# Nanobody variants against a Companilactobacillus bacteriocin immunity protein

The starting design is a nanobody (VHH) that sits across two helices and their connecting loop on a bacteriocin immunity protein from Companilactobacillus. All structures and outcomes here are computed predictions, with no experimental check.

Target sequence: MGENLKTETFQIIDAMYNQLHNEKRDQQILNILLKAGAALNKNVPPQIVATKTVNGFSLYILTHSNEIFGSKISQEISELTRISRVAGYQWSSTGLGDLRIQFE

Starting nanobody: QLQLVESGGGLVQAGGSMRLSCAASGTEYVDIMGWHRQAPGKQRELVAKILLGVTLYDDSVKGRFTISRDNTKNTVYLQMNSLKVEDTAVYYCAAQSAWDSPDYYWGQGTQVTVSS

This is the structural model for those sequences.
């Protein structure tokens, strides 16, 4: 696992947090990003952090279908999806990671 | 620009199973796909939707229906098990961009009739 991937993942999460915080979005979606940053600081693999962040955002969006986040957030979600599939850790390659237990 | 084509509806006995399919075609990529239904004399209501592998179900169908999506074919499926007469409705495929617009794209609908 490369330190570059951890740094890249953190930069994406930080950018998402700053944008959504500045837009005064609900604390529920901000907390997903805060937990993601904390997990990276504890050296949880970036692929796991990316998977759980994408899954958390997807559930939030599905339950808040009137909120529109814009193309920049969409691009950052796409990058996290790519990171979730980087070789070196594959337990969630099917998209079936156990995010529901952790965030439900 | 975006067309949704449903298939798989019809008549089925209570307790039976049925699988609906909806293929999206056109130049527009959509992030959310799902199913809604409208029973006679009722408003159209959400059944299930899916985004990036995460699913949301109406409480009346949890445990009986399963939504899934094949992103390589841009096709969404609804596997309906343990069907009840109350599930009788026109089922509509729906699609939406999660990021750009709250507007839905709708299919023409497919009738599902559950006989006792």
């Amino acid at each position: 696992m490369g330190e570059n991937l951890k740094t890249e993942t953190f930069q994406i999460i930080d950018a998402m947090y700053n944008q959504l915080h500045n837009e005064k979005r609900d604390q529920q979606i901000l907390n997903i990003l805060l937990k993601a940053g904390a997990a990276l600081n504890k050296n949880v693999p970036p692929q796991i952090v990316a998977t759980k962040t994408v899954n958390g955002f997807s559930l939030y969006i599905l339950t808040h279908s009137n909120e529109i986040f814009g193309s920049k957030i969409s691009q950052e979600i796409s990058e996290l999806t790519r990171i979730s599939r980087v070789a070196g850790y594959q337990w969630s390659s099917t998209g079936l990671g156990d995010l529901r237990i952790q965030f439900e | 620009q975006l067309q949704l084509v449903e298939s798989g509806g019809g008549l089925v006995q209570a307790g039976g199973s049925m699988r609906l399919s909806c293929a999206a075609s056109g130049t527009e990529y959509v992030d959310i796909m799902g199913w809604h239904r409208q029973a006679p004399g009722k408003q159209r209501e959400l059944v299930a939707k899916i985004l990036l592998g995460v699913t949301l179900y109406d409480d009346s169908v949890k445990g009986r229906f399963t939504i899934s999506r094949d992103n390589t074919k841009n096709t969404v499926y609804l596997q309906m098990n343990s069907l009840k007469v109350e599930d009788t409705a026109v089922y509509y495929c729906a699609a939406q961009s999660a990021w750009d617009s709250p507007d839905y794209y709708w299919g023409q609908g497919t009738q599902v009739t559950v006989s006792s």

Numbering runs sequentially along each chain and follows no antibody scheme. The binder's CDR2 lays Leu51, Leu52, Val54 and Leu56 along the target helix spanning Val54 to Thr63. Target Leu62 is the hub of this patch, also meeting binder Ile32 in CDR1 and binder Lys49, which hydrogen-bonds to its backbone. In CDR3, Trp99 nestles among target Ile61, Phe69, Ile73 and Ile77 and hydrogen-bonds to Gly70 and Ser74, while binder Pro102 rests against target Ile68.

Each trial is compared with the template, the best design up to that point.

## Trial 1: P102S

P102S reduces predicted binding. Binder Pro102 leans on target Ile68, whereas the serine variant cannot be placed reliably. Proline may help by stiffening CDR3 in this background. The starting design remains the template.

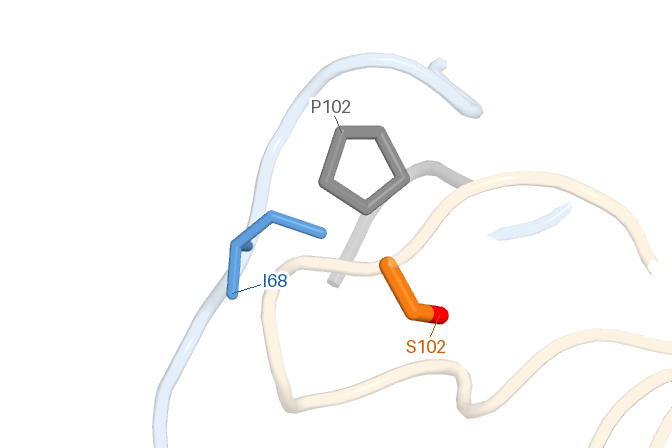
P102S overlaid on the template's pose, with the old side chain gray, the new one orange and target Ile68 blue. Here and below, any dashes link polar atoms that lie close in one sampled model; the text counts only contacts that most of the models share.

## Trial 2: Q96R

With Q96R, predicted binding is improved. Binder Gln96 only grazes target Ser65, but arginine packs against it and hydrogen-bonds to its backbone. The longer side chain probably brings a donor within reach of the loop's carbonyl. Q96R enters the template.

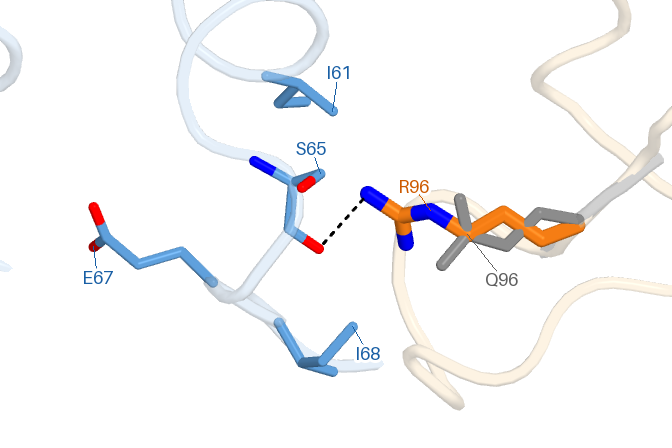
Q96R beside target Ile61, Ser65, Glu67 and Ile68.

## Trial 3: R96Q+A98V+S101W

Predicted binding is greatly reduced by R96Q+A98V+S101W. The variant gives up the arginine that bonds to target Ser65 and enlarges two small binder residues, Ala98 against target Ile61 and Ser101 beside target Ile68. No dependable pose emerges. Crowding is plausible, though the three effects cannot be separated.

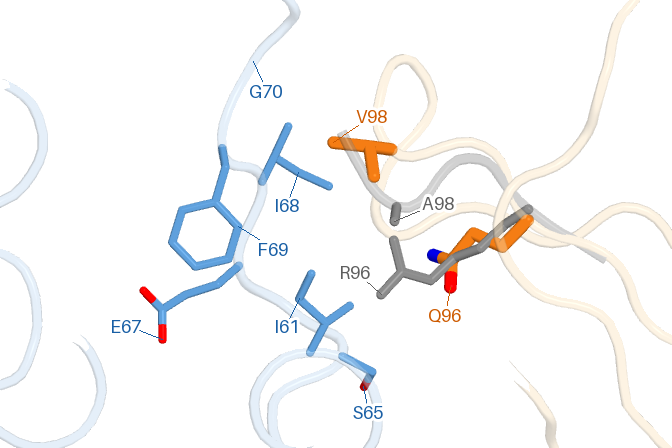
A98V and R96Q on the template's pose, near target Ile61, Ser65 and Glu67 through Gly70.

## Trial 4: S101F

S101F alone sharply reduces predicted binding. Binder Ser101 hardly meets target Ile68, yet phenylalanine here leaves the docking uncertain. So faint a contact does not explain the loss; CDR3 may need a small residue here to hold its shape.

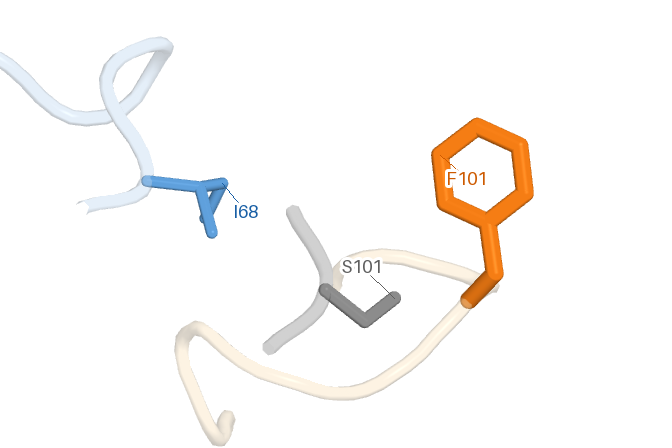
S101F on the template's pose, next to target Ile68.

## Trial 5: L51I+R96I+S101M

For L51I+R96I+S101M, predicted binding is strongly reduced. In the template, binder Leu51 fits against target Ser58, Ile61 and Leu62. Isoleucine changes the shape at position 51 and cannot make arginine's hydrogen bond at 96, while methionine adds bulk at 101. Any of these could explain why the variant finds no settled position.

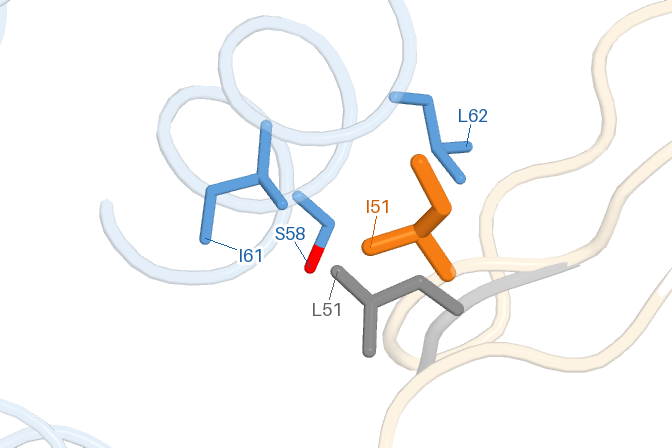
L51I on the template's pose, facing target Ser58, Ile61 and Leu62.

## Trial 6: L56M+S101M

L56M+S101M greatly reduces predicted binding. Binder Leu56 covers target Leu62 and Thr63, but the variant's contacts are too uncertain to read. Given S101F, enlarging Ser101 is a reasonable suspect, although the more flexible Met56 may also contribute.

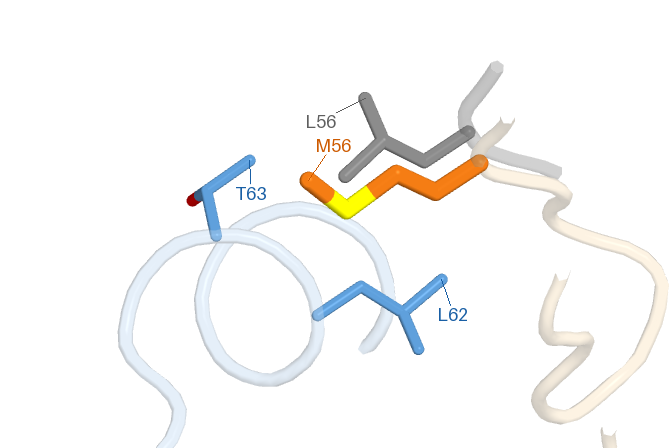
L56M alongside target Leu62 and Thr63.

## Trial 7: L51V

Under L51V, predicted binding is much reduced, and the complex has no reliable arrangement. Valine is hydrophobic but shorter than leucine and branched nearer the backbone, so it probably cannot span target Ser58, Ile61 and Leu62. Shape appears to matter at binder position 51.

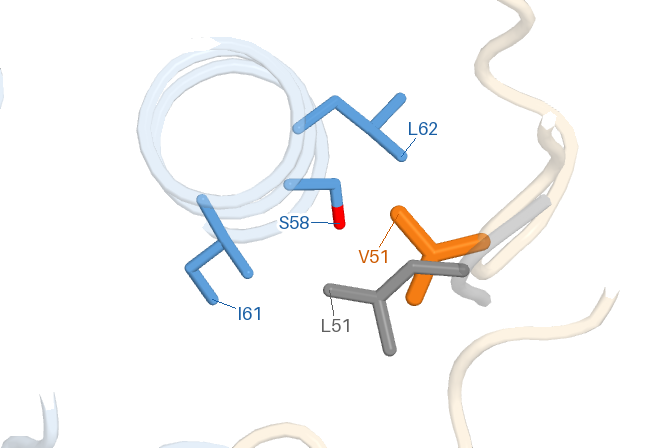
L51V with target Ser58, Ile61 and Leu62.

## Trial 8: L51A+R96T+Y104R

L51A+R96T+Y104R also reduces predicted binding steeply. Alanine removes most of the leucine that meets the target helix, threonine is probably too short to reach target Ser65, and Y104R adds charge where tyrosine only brushes that serine. The pose is uncertain and the causes are entangled. The template still carries only Q96R.

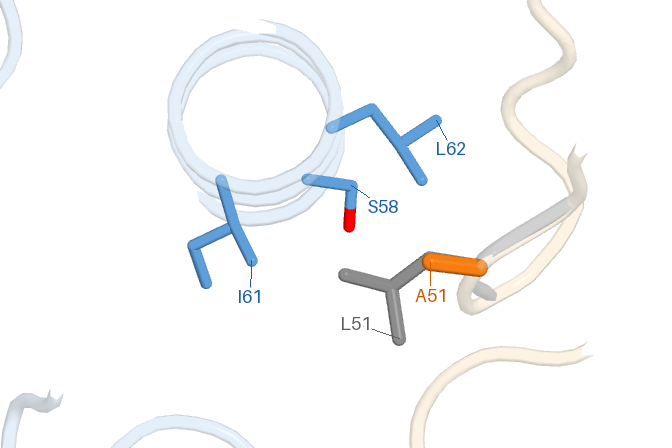
L51A on the template's pose, opposite target Ser58, Ile61 and Leu62.

## Trial 9: I32L+D100E

With I32L+D100E, predicted binding is greatly improved. Binder Leu32 keeps isoleucine's contact with target Leu62. Binder Asp100 only skims target Ile68, Gly70 and Ser71, whereas Glu100 packs against Ser71 and Ser74 and hydrogen-bonds to the latter. Its extra methylene plausibly lets the carboxylate reach that serine.

Nearby, binder Trp99 gains packing with target Phe57 and a backbone hydrogen bond with Phe69, while binder Arg96 keeps its bond to target Ser65 but loses the packing. The visible changes center on CDR3, but neither mutation is tested alone. Both join the template.

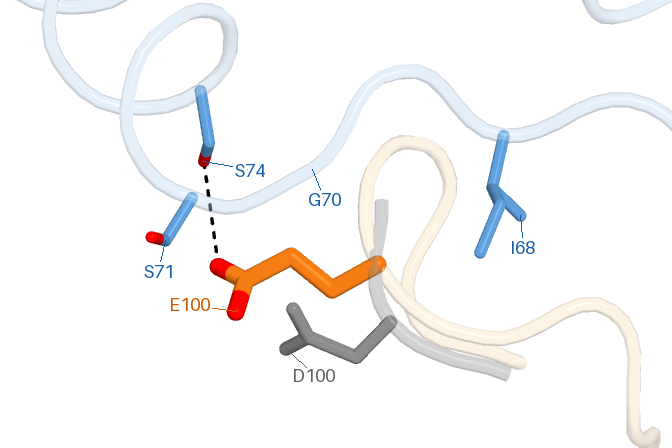
D100E among target Ile68, Gly70, Ser71 and Ser74.

## Trial 10: A98K+S101Q

A98K+S101Q leaves predicted binding severely reduced. Binder Ala98 lies lightly against target Ile61, Glu67 and Ile68, and binder Ser101 against Ile68. Lysine could in principle pair with the glutamate, but no trustworthy pose appears. The two long side chains may lack room beside the target loop.

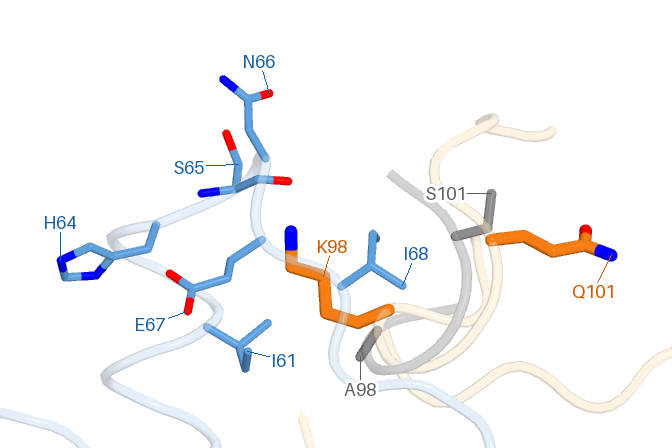
A98K and S101Q near target Ile61 and His64 through Ile68.

## Trial 11: L52N+W99F+P102S

Together, L52N+W99F+P102S improve predicted binding. Binder Asn52 retains leucine's contact with target Val54 and adds a hydrogen bond to target Ser58, a natural partner for an amide. Binder Phe99 preserves tryptophan's packing and backbone bonds and also meets target Ile73. Binder Ser102 rests on target Ile68 as proline does.

Since P102S alone is unfavorable in trial 1, its cost may be outweighed here or absent in this background. All three mutations pass into the template.

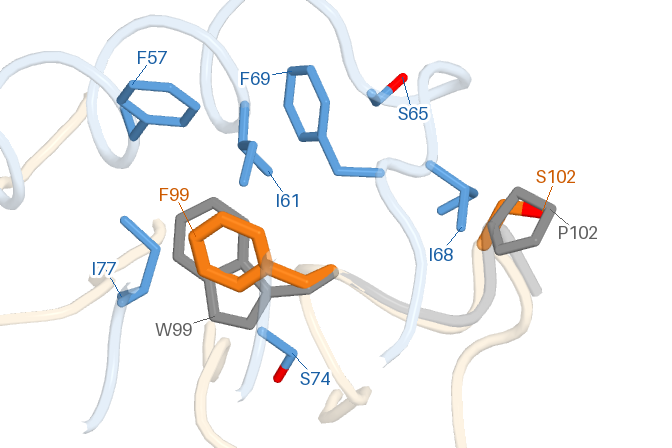
W99F and P102S with target Phe57, Ile61, Ile68, Phe69, Ser74 and Ile77.

## Trial 12: S102A

After S102A, predicted binding is essentially unchanged. Alanine contacts target Ile68 just as serine does, suggesting that the hydroxyl adds little. The template keeps Ser102.

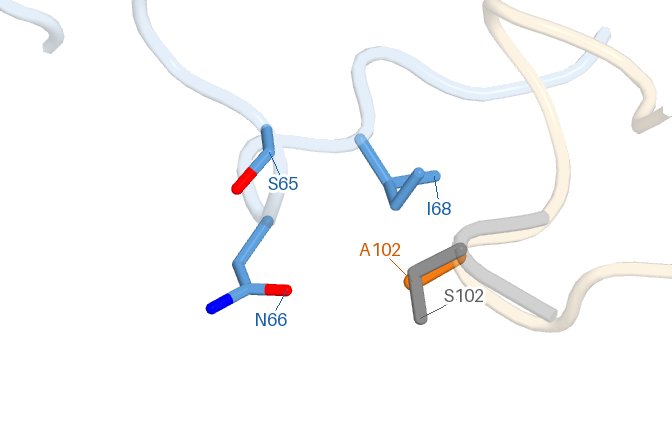
S102A beside target Ser65, Asn66 and Ile68.

## Trial 13: K49W+L51Y+R96S

K49W+L51Y+R96S reduces predicted binding by a wide margin. It replaces the long donors that reach the target backbone at Leu62 and Ser65, and introduces bulky rings where lysine and leucine fit against the helix. Lost bonds and crowding are both possible, but the modelled pose is too doubtful to distinguish them.

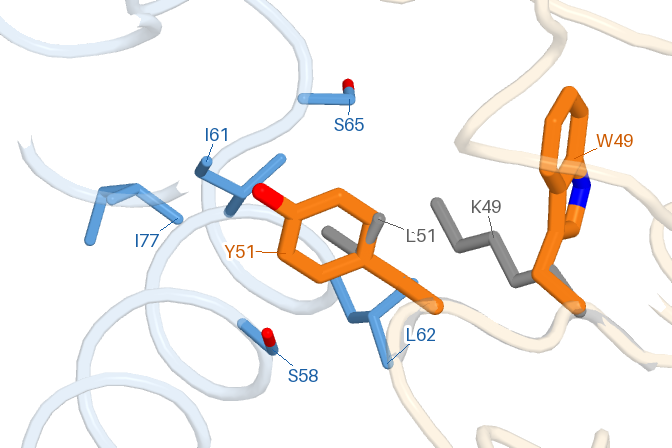
L51Y and K49W on the template's pose, with target Ser58, Ile61, Leu62, Ser65 and Ile77.

## Trial 14: F99S

With F99S, predicted binding is greatly reduced. Binder Phe99 sits among target Phe57, Ile61, Phe69, Ile73 and Ile77, while serine holds no lasting contact. Binder Ala98 also loses target Ile61, and binder Glu100 loses target Ser74. The ring therefore seems to anchor its CDR3 neighbors as well.

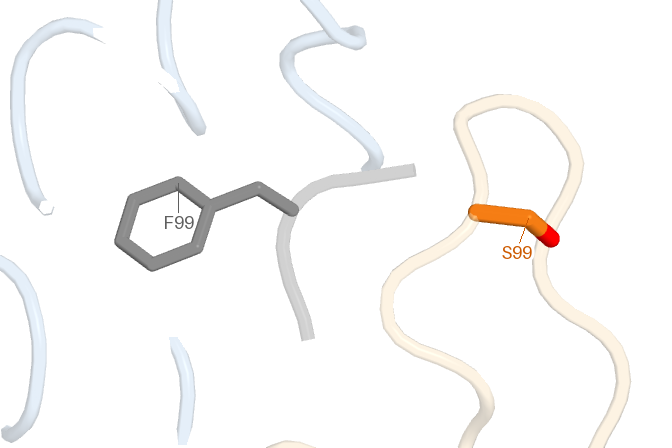
F99S, with the earlier binder laid onto the variant's pose.

## Trial 15: N52V+R96H

N52V+R96H strongly reduces predicted binding, leaving no well-defined complex. Valine cannot reproduce the hydrogen bond from binder Asn52 to target Ser58, and histidine probably falls short of the target Ser65 backbone. Their separate costs are unknown.

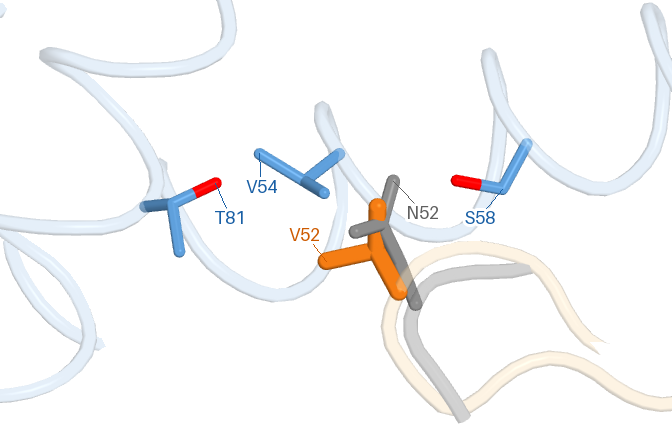
N52V near target Val54, Ser58 and Thr81.

## Trial 16: V54H

V54H reduces predicted binding. Binder Val54 touches target Asn55, Ser58, Leu59 and Leu62; histidine gains a hydrogen bond to Asn55 but lets go of Ser58 and Leu62. Binder Leu32 also loses target Leu62, and binder Asn52 loses target Val54. The larger, more polar ring may loosen the fit along the helix. The template stands.

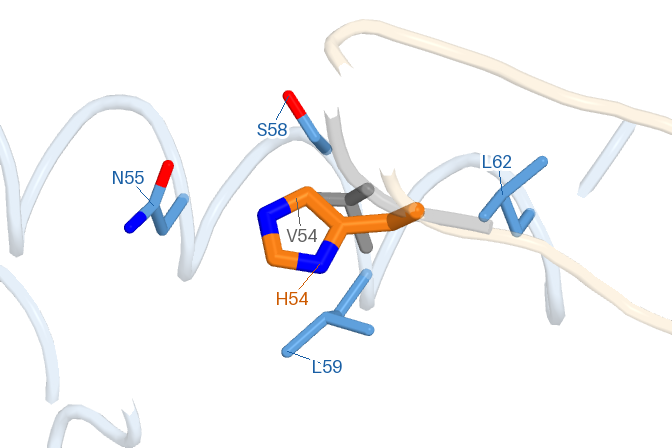
V54H against target Asn55, Ser58, Leu59 and Leu62.

## I32L+L52N+Q96R+W99F+D100E+P102S

The best design overall is the template from trial 11, with predicted binding greatly improved over the start and a confidently modelled interface.

Final nanobody: QLQLVESGGGLVQAGGSMRLSCAASGTEYVDLMGWHRQAPGKQRELVAKILNGVTLYDDSVKGRFTISRDNTKNTVYLQMNSLKVEDTAVYYCAARSAFESSDYYWGQGTQVTVSS

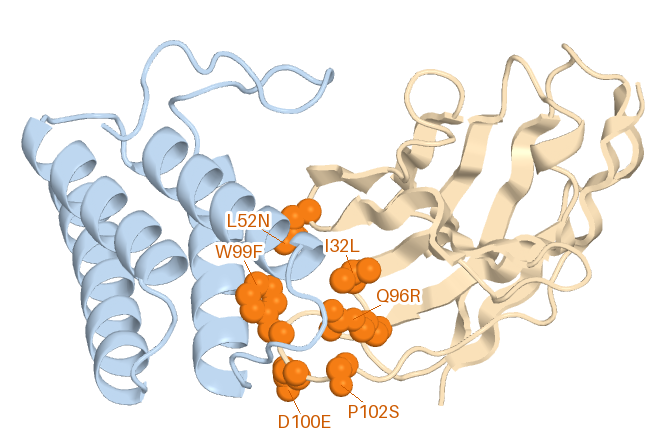
The whole final complex, with the target pale blue, the binder pale orange and side chains that differ from the start as orange spheres.

## What this target wants from a binder

The predictions favor an aromatic anchor at binder position 99, phenylalanine or tryptophan, in the hydrophobic patch between the target helices. Around target Leu62, they favor close aliphatic packing from binder Leu32, Leu51, Val54 and Leu56.

Polar side chains with enough reach border these patches: binder Lys49 and Arg96 bond to the target backbone at Leu62 and Ser65, and binder Asn52 and Glu100 bond to target Ser58 and Ser74. Among these, only Arg96 has its benefit isolated.

Beside the target loop, the predictions favor small residues at binder positions 98 and 101, though the evidence for 98 comes only from combined mutations. Position 102 accepts serine or alanine in the final background. The changes to avoid, according to the predictions, are removing the ring at 99, enlarging Ser101, shortening Arg96, reshaping Leu51 and putting histidine at binder position 54.